The target was a bacterial DUF1653 domain-containing protein. Its binding site lay across several beta strands and their adjoining loops, where nonpolar side chains sat among polar and charged ones.

Target sequence: MTDVHPGRYRHFKGNDYEVILVARDTETEQPVVVYQALYGERGHWVRSLADFTARVSRDGYDGPRFVRMD

Starting design, a minibinder of 92 residues: MSLEELIDALIKIIDELLKGPENRRVLKAIKTSAKDQKKLLKKAGGSKKARAEIIETLIRISEAAAILAEKAGDKKHAKKAEKILKELKAMS

Co-folded model of the target and the binder:
């Protein structure tokens, strides 16, 4: 089960994000995750739920793209 | 203000921010979520649990809207979003 809840997440490259909510994308009608970087300019991002919860295999890493931290 | 009036005010703020070019996908996503909360509120039938969940989601939307307004240099709508946020927290 790949439920995404508001809270802190760590991207596999080491940066931290705050998930705000899951919403419906008006163009695709698919669920998207709205989240905010906790570094730099603290920008807001949108990514499909499928991509947010995907497994990544690259650069010696094999695991979840984002890991719940709290 | 009533919870429905707060949702309507929040959607209006997001629509004003959508007149600019920045953060449009994020703004559209939180607008859709706000509209969905309004639908859920009409279906809540007096449920305190449903109402609390709606308020919690609207708090998150208002926080995001305030930040996005600040980044756009729109201090007027940032202040309005923060006022909505305070009213929502007082209800929770």
């Amino acid at each position: 089960m790949t439920d995404v809840h508001p809270g802190r997440y760590r991207h596999f490259k080491g940066n931290d994000y705050e998930v705000i909510l899951v919403a419906r994308d008006t163009e695709t009608e698919q669920p998207v995750v709205v989240y905010q970087a906790l570094y730099g300019e603290r920008g807001h991002w949108v990514r499909s739920l499928a991509d947010f919860t995907a497994r990544v295999s690259r650069d010696g890493y094999d695991g979840p793209r984002f890991v719940r931290m709290d | 203000m009533s919870l429905e009036e707060l949702i309507d005010a929040l959607i209006k703020i997001i629509d004003e921010l959508l007149k600019g070019p920045e953060n449009r996908r994020v703004l559209k996503a939180i607008k859709t979520s706000a509209k969905d909360q309004k639908k859920l509120l009409k279906k809540a039938g007096g449920s305190k649990k449903a109402r609390a969940e709606i308020i919690e989601t609207l708090i998150r939307i208002s926080e995001a809207a305030a930040i996005l307004a600040e980044k756009a240099g729109d201090k007027k709508h940032a202040k309005k979003a923060e006022k909505i946020l305070k009213e929502l927290k007082a209800m929770s």

All structures and binding outcomes described here were predicted by computation, and none was measured in an experiment.

The binder met the site with its second and third helices. Helix 2 ran past target Leu21, Arg24, Asp25, His44 and Val46, while helix 3 reached from target Pro6 and Ile20 to Glu41, Arg42 and His44. A script chose the substitutions, and each mutant was made from the best design so far and compared with it.

The first mutant carried T32I in helix 2, where the binder's threonine had rested against target Arg24. It came out far behind the starting design in the prediction. No reliable binding arrangement emerged, so there were no new contacts to inspect. Isoleucine is larger than threonine and lacks its hydroxyl, and either difference may have suited this polar spot poorly.

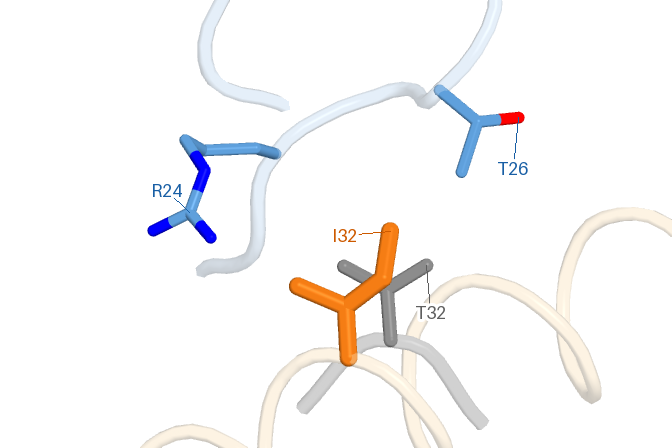
T32I is shown beside target Arg24 and Thr26, with the old side chain in gray, the new one in orange and target residues in blue. Here and below, any dashes link polar atoms that lie close in one sampled model; the text counts only contacts that most of the models share.

K28T replaced a helix 2 lysine that only grazed target Thr26. This mutant was predicted to bind more weakly. The new threonine did pack against Thr26, so the contacts did not explain the result. One possibility was that threonine, which branches close to the backbone, supported the helix less well than lysine.

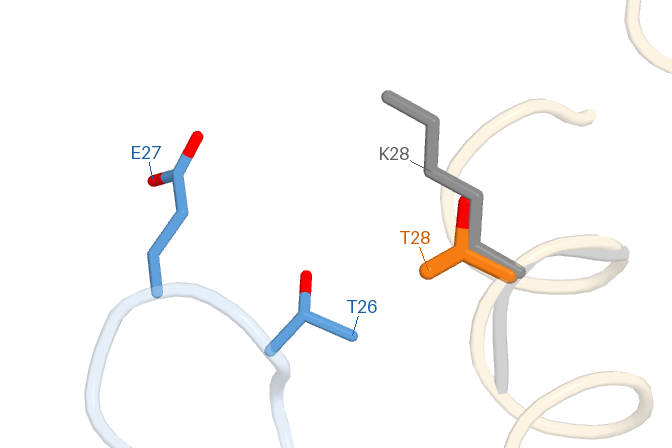
K28T is shown with target Thr26 and Glu27.

Binder Arg25, in helix 2, formed a salt bridge with target Asp25 and lay against target Val46, and R25E reversed its charge. Predicted binding was much weaker, and the binder could not be placed on the target with confidence. Glutamate may have been repelled by Asp25, and it also offered a shorter side chain for covering Val46.

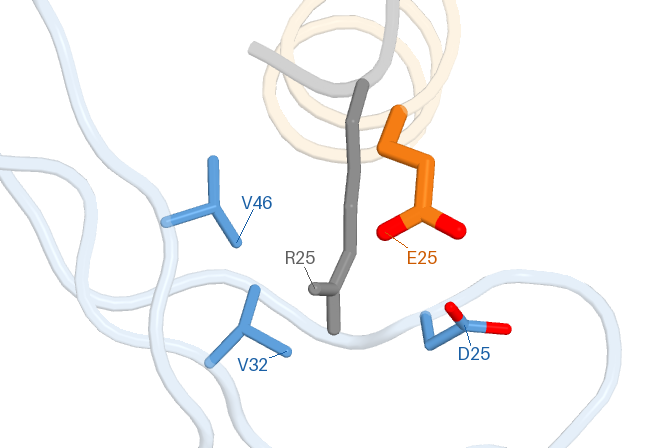
R25E appears with target Asp25, Val32 and Val46.

A29F put an aromatic ring in place of a helix 2 alanine that lightly touched target Ala23, Val32 and Val34. The prediction left this mutant far behind, without a dependable model of the complex. Although those neighbours were nonpolar, the helix probably lay too close to them to admit a phenylalanine.

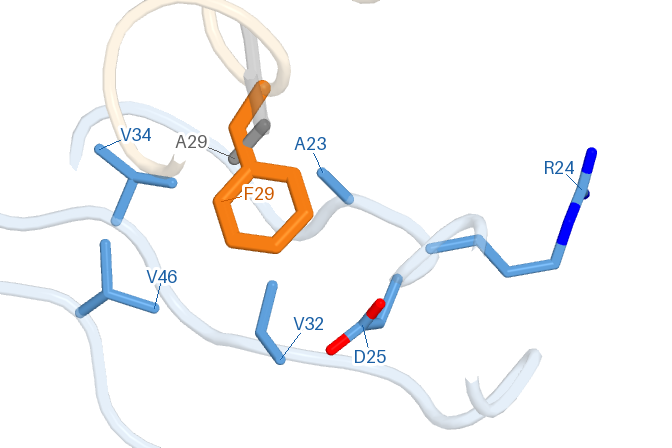
A29F is shown among target residues including Ala23, Val32 and Val34.

In helix 3, I61E exchanged an isoleucine that packed against target Leu21 for glutamate. The mutant came out behind in the prediction. Glu61 still lay against Leu21, which suggested that the difficulty was chemical. A carboxylate next to a leucine tends to lose contact with water without gaining a polar partner in return.

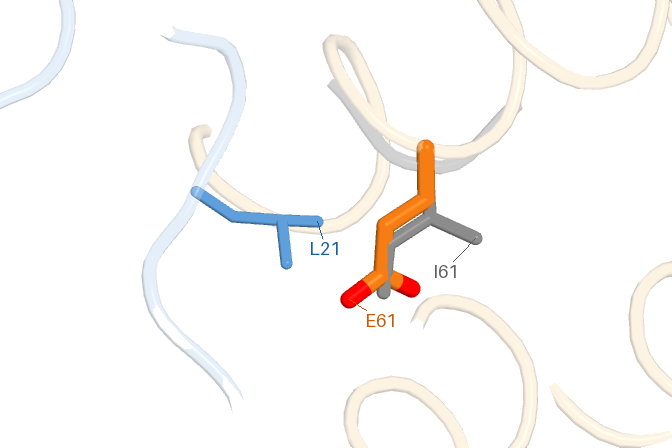
I61E is shown next to target Leu21.

S33M lengthened a helix 2 serine that also sat against target Leu21. The resulting design was predicted to bind far more weakly, and its position on the target was uncertain. Methionine often pairs well with leucine, but a gap that accommodated serine may have been too narrow for it.

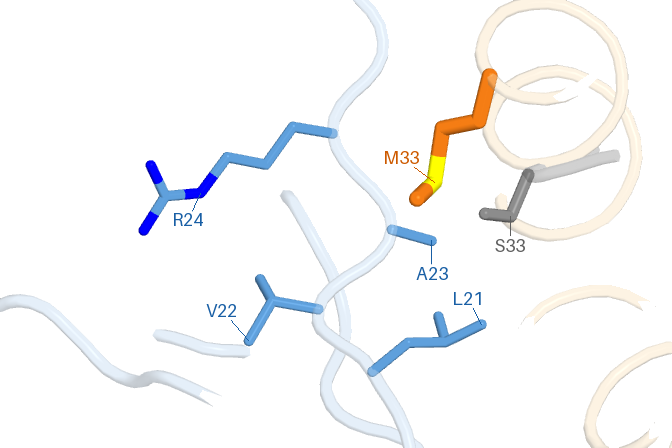
S33M appears alongside target Leu21, Val22, Ala23 and Arg24.

R25Q placed a neutral amide where the binder's arginine had contacted target Asp25 and Val46. This mutant fell far behind in the prediction and yielded no trustworthy complex. Because glutamine carries no charge, repulsion alone could not account for both results at this position. Losing arginine's reach or its positive charge was a more likely common cause.

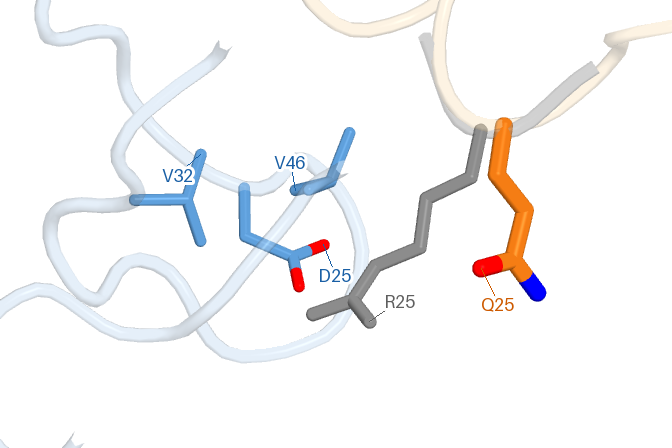
R25Q is laid onto the earlier design's pose, with target Asp25, Val32 and Val46.

Binder Arg60, in helix 3, lay across target Pro6 and Ile20, and R60I made it a shorter, branched hydrocarbon. Much weaker binding was predicted, with no well-defined placement of the binder. Arginine can pack against nonpolar residues through its long carbon chain, and isoleucine may have been unable to span the same surface.

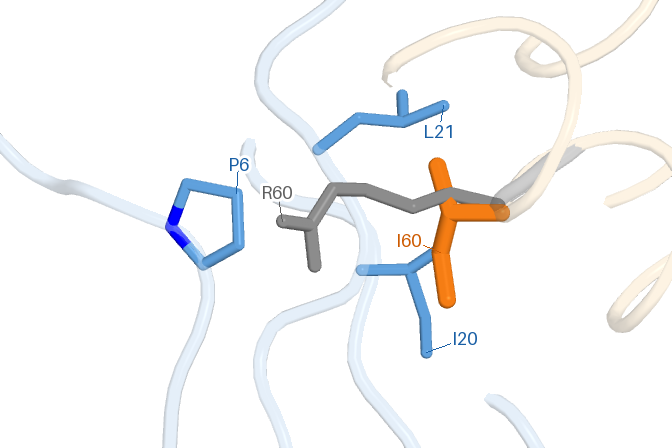
R60I is overlaid on the earlier design's pose, near target Pro6, Ile20 and Leu21.

R25H introduced histidine in place of the helix 2 arginine that paired with target Asp25 and covered target Val46. It too came out far behind in the prediction, and its binding geometry remained unresolved. Histidine is shorter than arginine and mostly uncharged at neutral pH. Like glutamate and glutamine, it apparently could not stand in for a long, positively charged side chain.

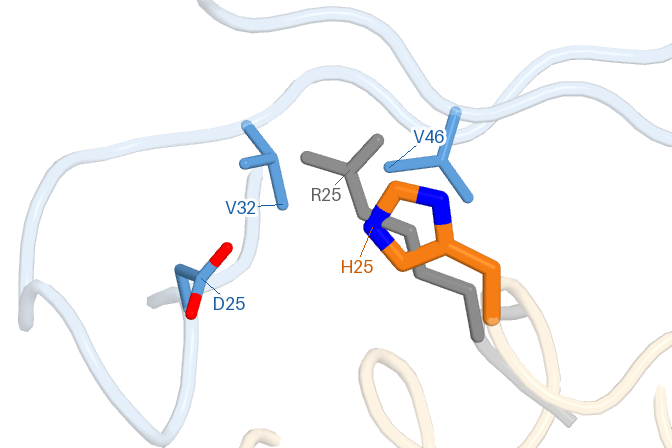
R25H is shown with target Asp25, Val32 and Val46.

I30E put a charge on a helix 2 residue that had made only glancing contact with target Leu21 and Val34. The mutant was predicted to bind much more weakly, and no convincing complex was obtained. Such light contacts did not explain so large a change. The isoleucine may have helped hold the binder's helices together, or glutamate may have been poorly tolerated in nonpolar surroundings.

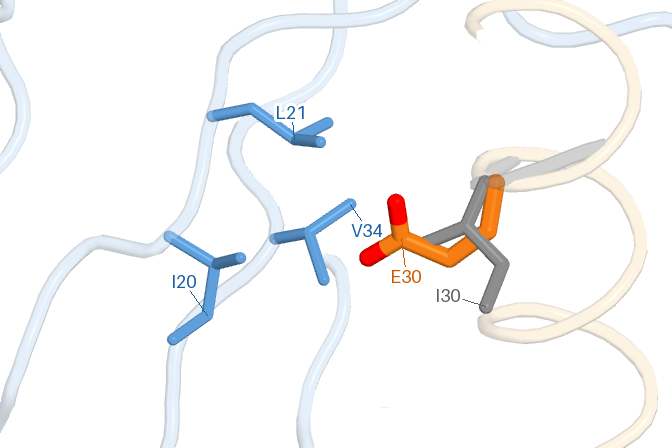
I30E is laid onto the earlier design's pose, beside target Ile20, Leu21 and Val34.

A29L substituted leucine for the binder alanine that brushed target Ala23, Val32 and Val34. In the prediction it finished far behind, with no settled position on the target. An aliphatic side chain had thus fared like the aromatic one, supporting the inference that this position had room for little more than a methyl group.

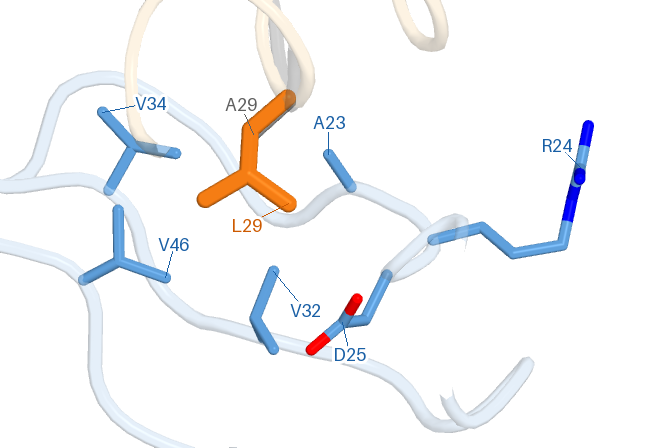
A29L is overlaid on the earlier design's pose, among target residues including Ala23, Val32 and Val34.

Binder Lys71, in helix 3, donated hydrogen bonds to the backbone of target Glu41 and Arg42, and K71V replaced it with valine. Predicted binding weakened greatly, and the modelled complex was unreliable. Valine has neither the length to reach far nor a side-chain donor, so the substitution probably removed a link to this target loop.

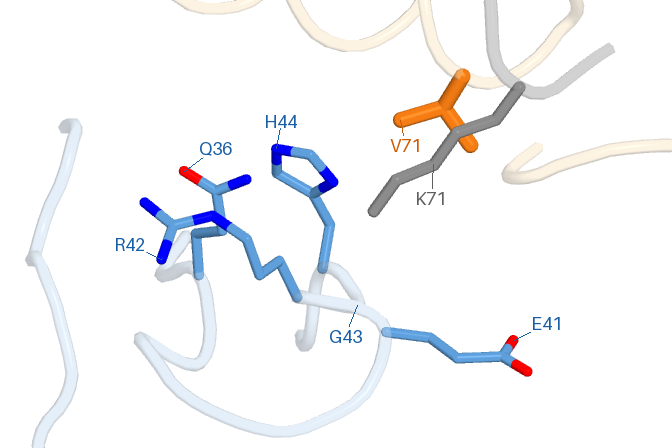
K71V is shown with target Gln36, Glu41, Arg42, Gly43 and His44.

R60P placed proline in helix 3, where arginine had packed against target Pro6 and Ile20. This design came out far behind in the prediction and could not be positioned reliably. Besides giving up the long side chain, it may have distorted the helix, since proline lacks the amide hydrogen needed for a helical backbone hydrogen bond.

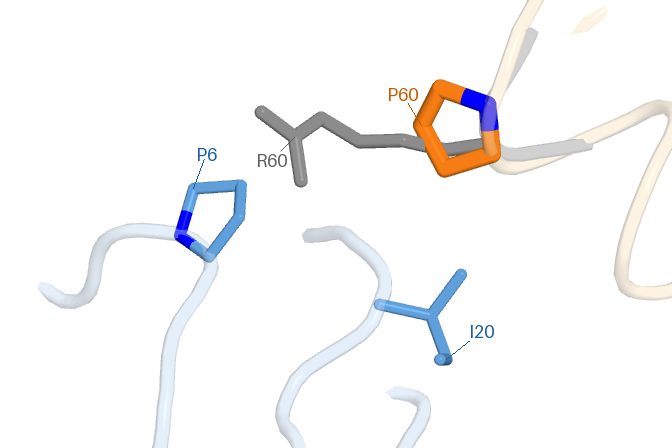
R60P is laid onto the earlier design's pose, with target Pro6 and Ile20.

D36E added a methylene group to the helix 2 aspartate that formed a salt bridge with target Arg24. Although the charge was preserved, the mutant was predicted to bind far more weakly. No credible arrangement was available to show why, but the pairing with Arg24 may have depended on the exact position of the carboxylate.

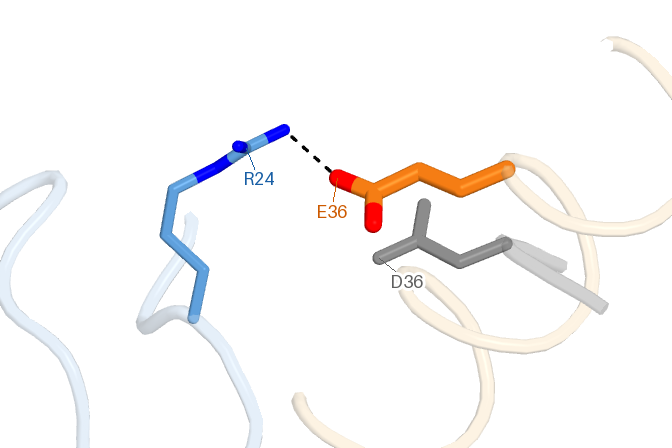
D36E is shown next to target Arg24.

I67V removed one carbon from a helix 3 isoleucine that rested on target His44. The mutant came out ahead of the starting design in the prediction and became the best design so far. Val67 still packed against His44, so the contacts gave no clear explanation. The smaller side chain may simply have fitted more easily beside the ring.

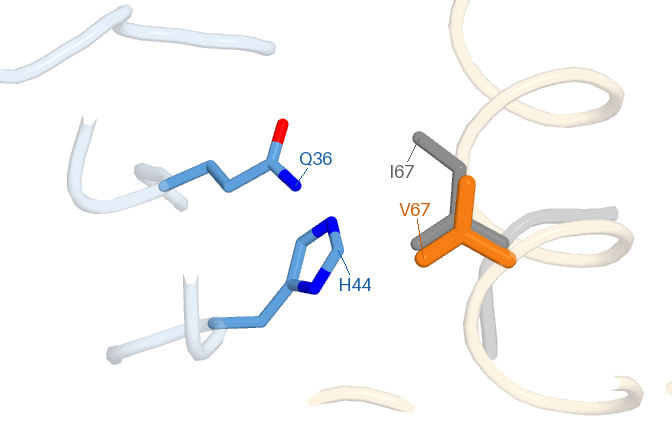
I67V appears with target Gln36 and His44.

On that background, V67E changed the valine lying against target His44 to glutamate. Tighter binding was predicted, and Glu67 was carried forward in place of valine. It kept the packing against His44 and added a hydrogen bond to target Gln36, while binder Lys71 gained one to His44. Glutamate probably suited this position because its carbon chain could rest on the ring while its carboxylate found a polar partner, something it had not found at binder position 61.

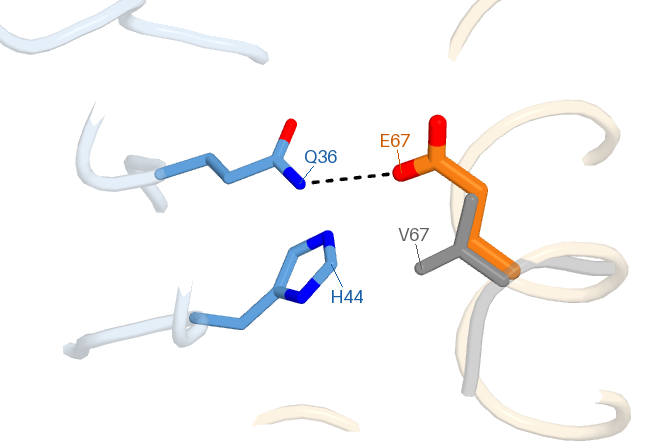
V67E is shown with target Gln36 and His44.

T32S, made in the Glu67 design, removed a methyl group from the helix 2 threonine that packed against target Arg24. This mutant came out ahead in the prediction and was kept as the best design so far. Ser32 formed a hydrogen bond to the backbone of Arg24, while the salt bridge between binder Arg25 and target Asp25 was lost. Together with T32I, this suggested that a small polar residue approached the target strand more easily. It also implied that the value of Arg25 did not rest on that salt bridge alone.

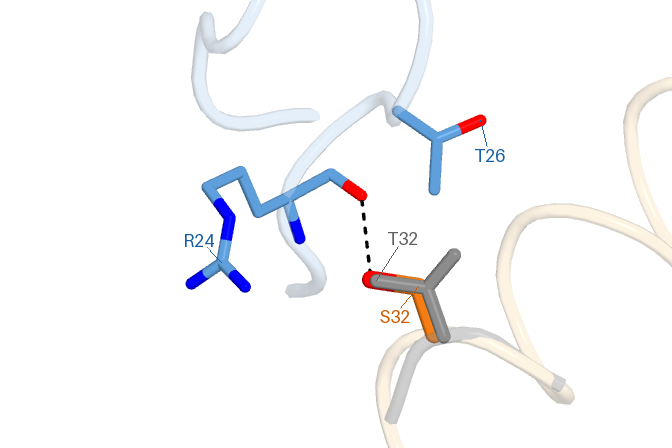
T32S is shown beside target Arg24 and Thr26.

R60I was then made in the design carrying Ser32 and Glu67, in which the helix 3 arginine still lay across target Pro6 and Ile20. The mutant was predicted to bind much more weakly and was not kept. This time the complex could be interpreted, and Ile60 packed against Ile20 but no longer against Pro6. That agreed with the earlier inference that isoleucine lacked the necessary reach, although losing the charge may also have mattered.

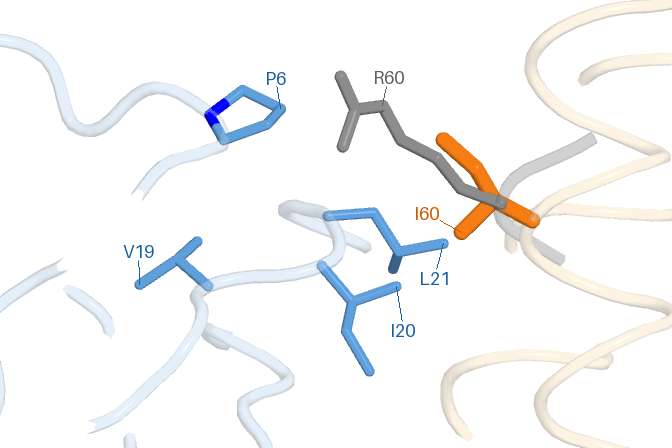
R60I is shown with target Pro6, Val19, Ile20 and Leu21.

The best design overall differed from the start by T32S and I67E, the latter reached by way of valine. It came out far ahead of the starting design in the prediction, and its interface was modelled with confidence. In this complex, binder Glu67 hydrogen-bonded to both target Gln36 and His44, and binder Lys71 retained its hydrogen bond to the backbone of target Arg42.

Final sequence: MSLEELIDALIKIIDELLKGPENRRVLKAIKSSAKDQKKLLKKAGGSKKARAEIIETLIRISEAAAELAEKAGDKKHAKKAEKILKELKAMS

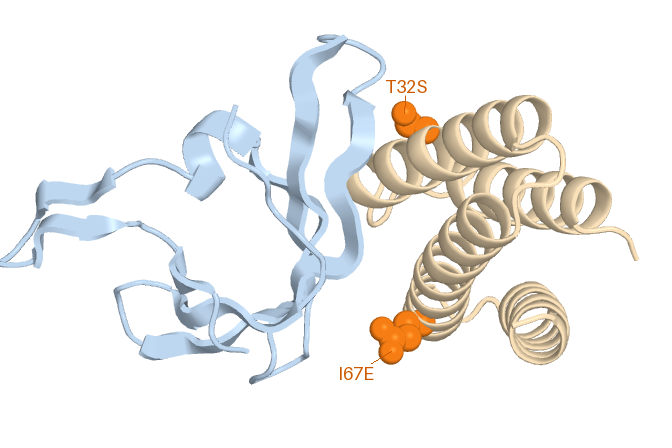
The whole final complex is shown with the target in pale blue, the binder in pale orange and the side chains that differ from the start as orange spheres.

Taken together, the predictions favored a binder with small side chains where helix 2 crossed the target's strands. These were alanine at position 29, serine at 33 against target Leu21, and serine at 32 for a hydrogen bond to the backbone of target Arg24. Acidic residues were favored where they had a suitable partner, with aspartate at 36 facing target Arg24 and glutamate at 67 facing target Gln36 and His44. Long basic side chains were preferred at binder positions 25, 60 and 71, with arginine over target Val46, arginine across target Pro6 and Ile20, and lysine reaching the loop at target Arg42. Isoleucine was preferred to glutamate at binder positions 30 and 61, near target Leu21. Binder Val26 and Leu68 also packed against target His44, but neither was varied, so their importance remained untested.

The predictions disfavored added bulk at binder positions 29, 32 and 33, negative charge beside target Leu21, a longer acid at 36, threonine at 28, and every shorter replacement tried at 25, 60 and 71, including proline within helix 3. A more hydrophobic side chain was no dependable gain, even beside nonpolar target residues. What the predictions favored was a close fit over the strands, with hydrogen-bonding groups placed where the target's backbone or polar side chains could meet them.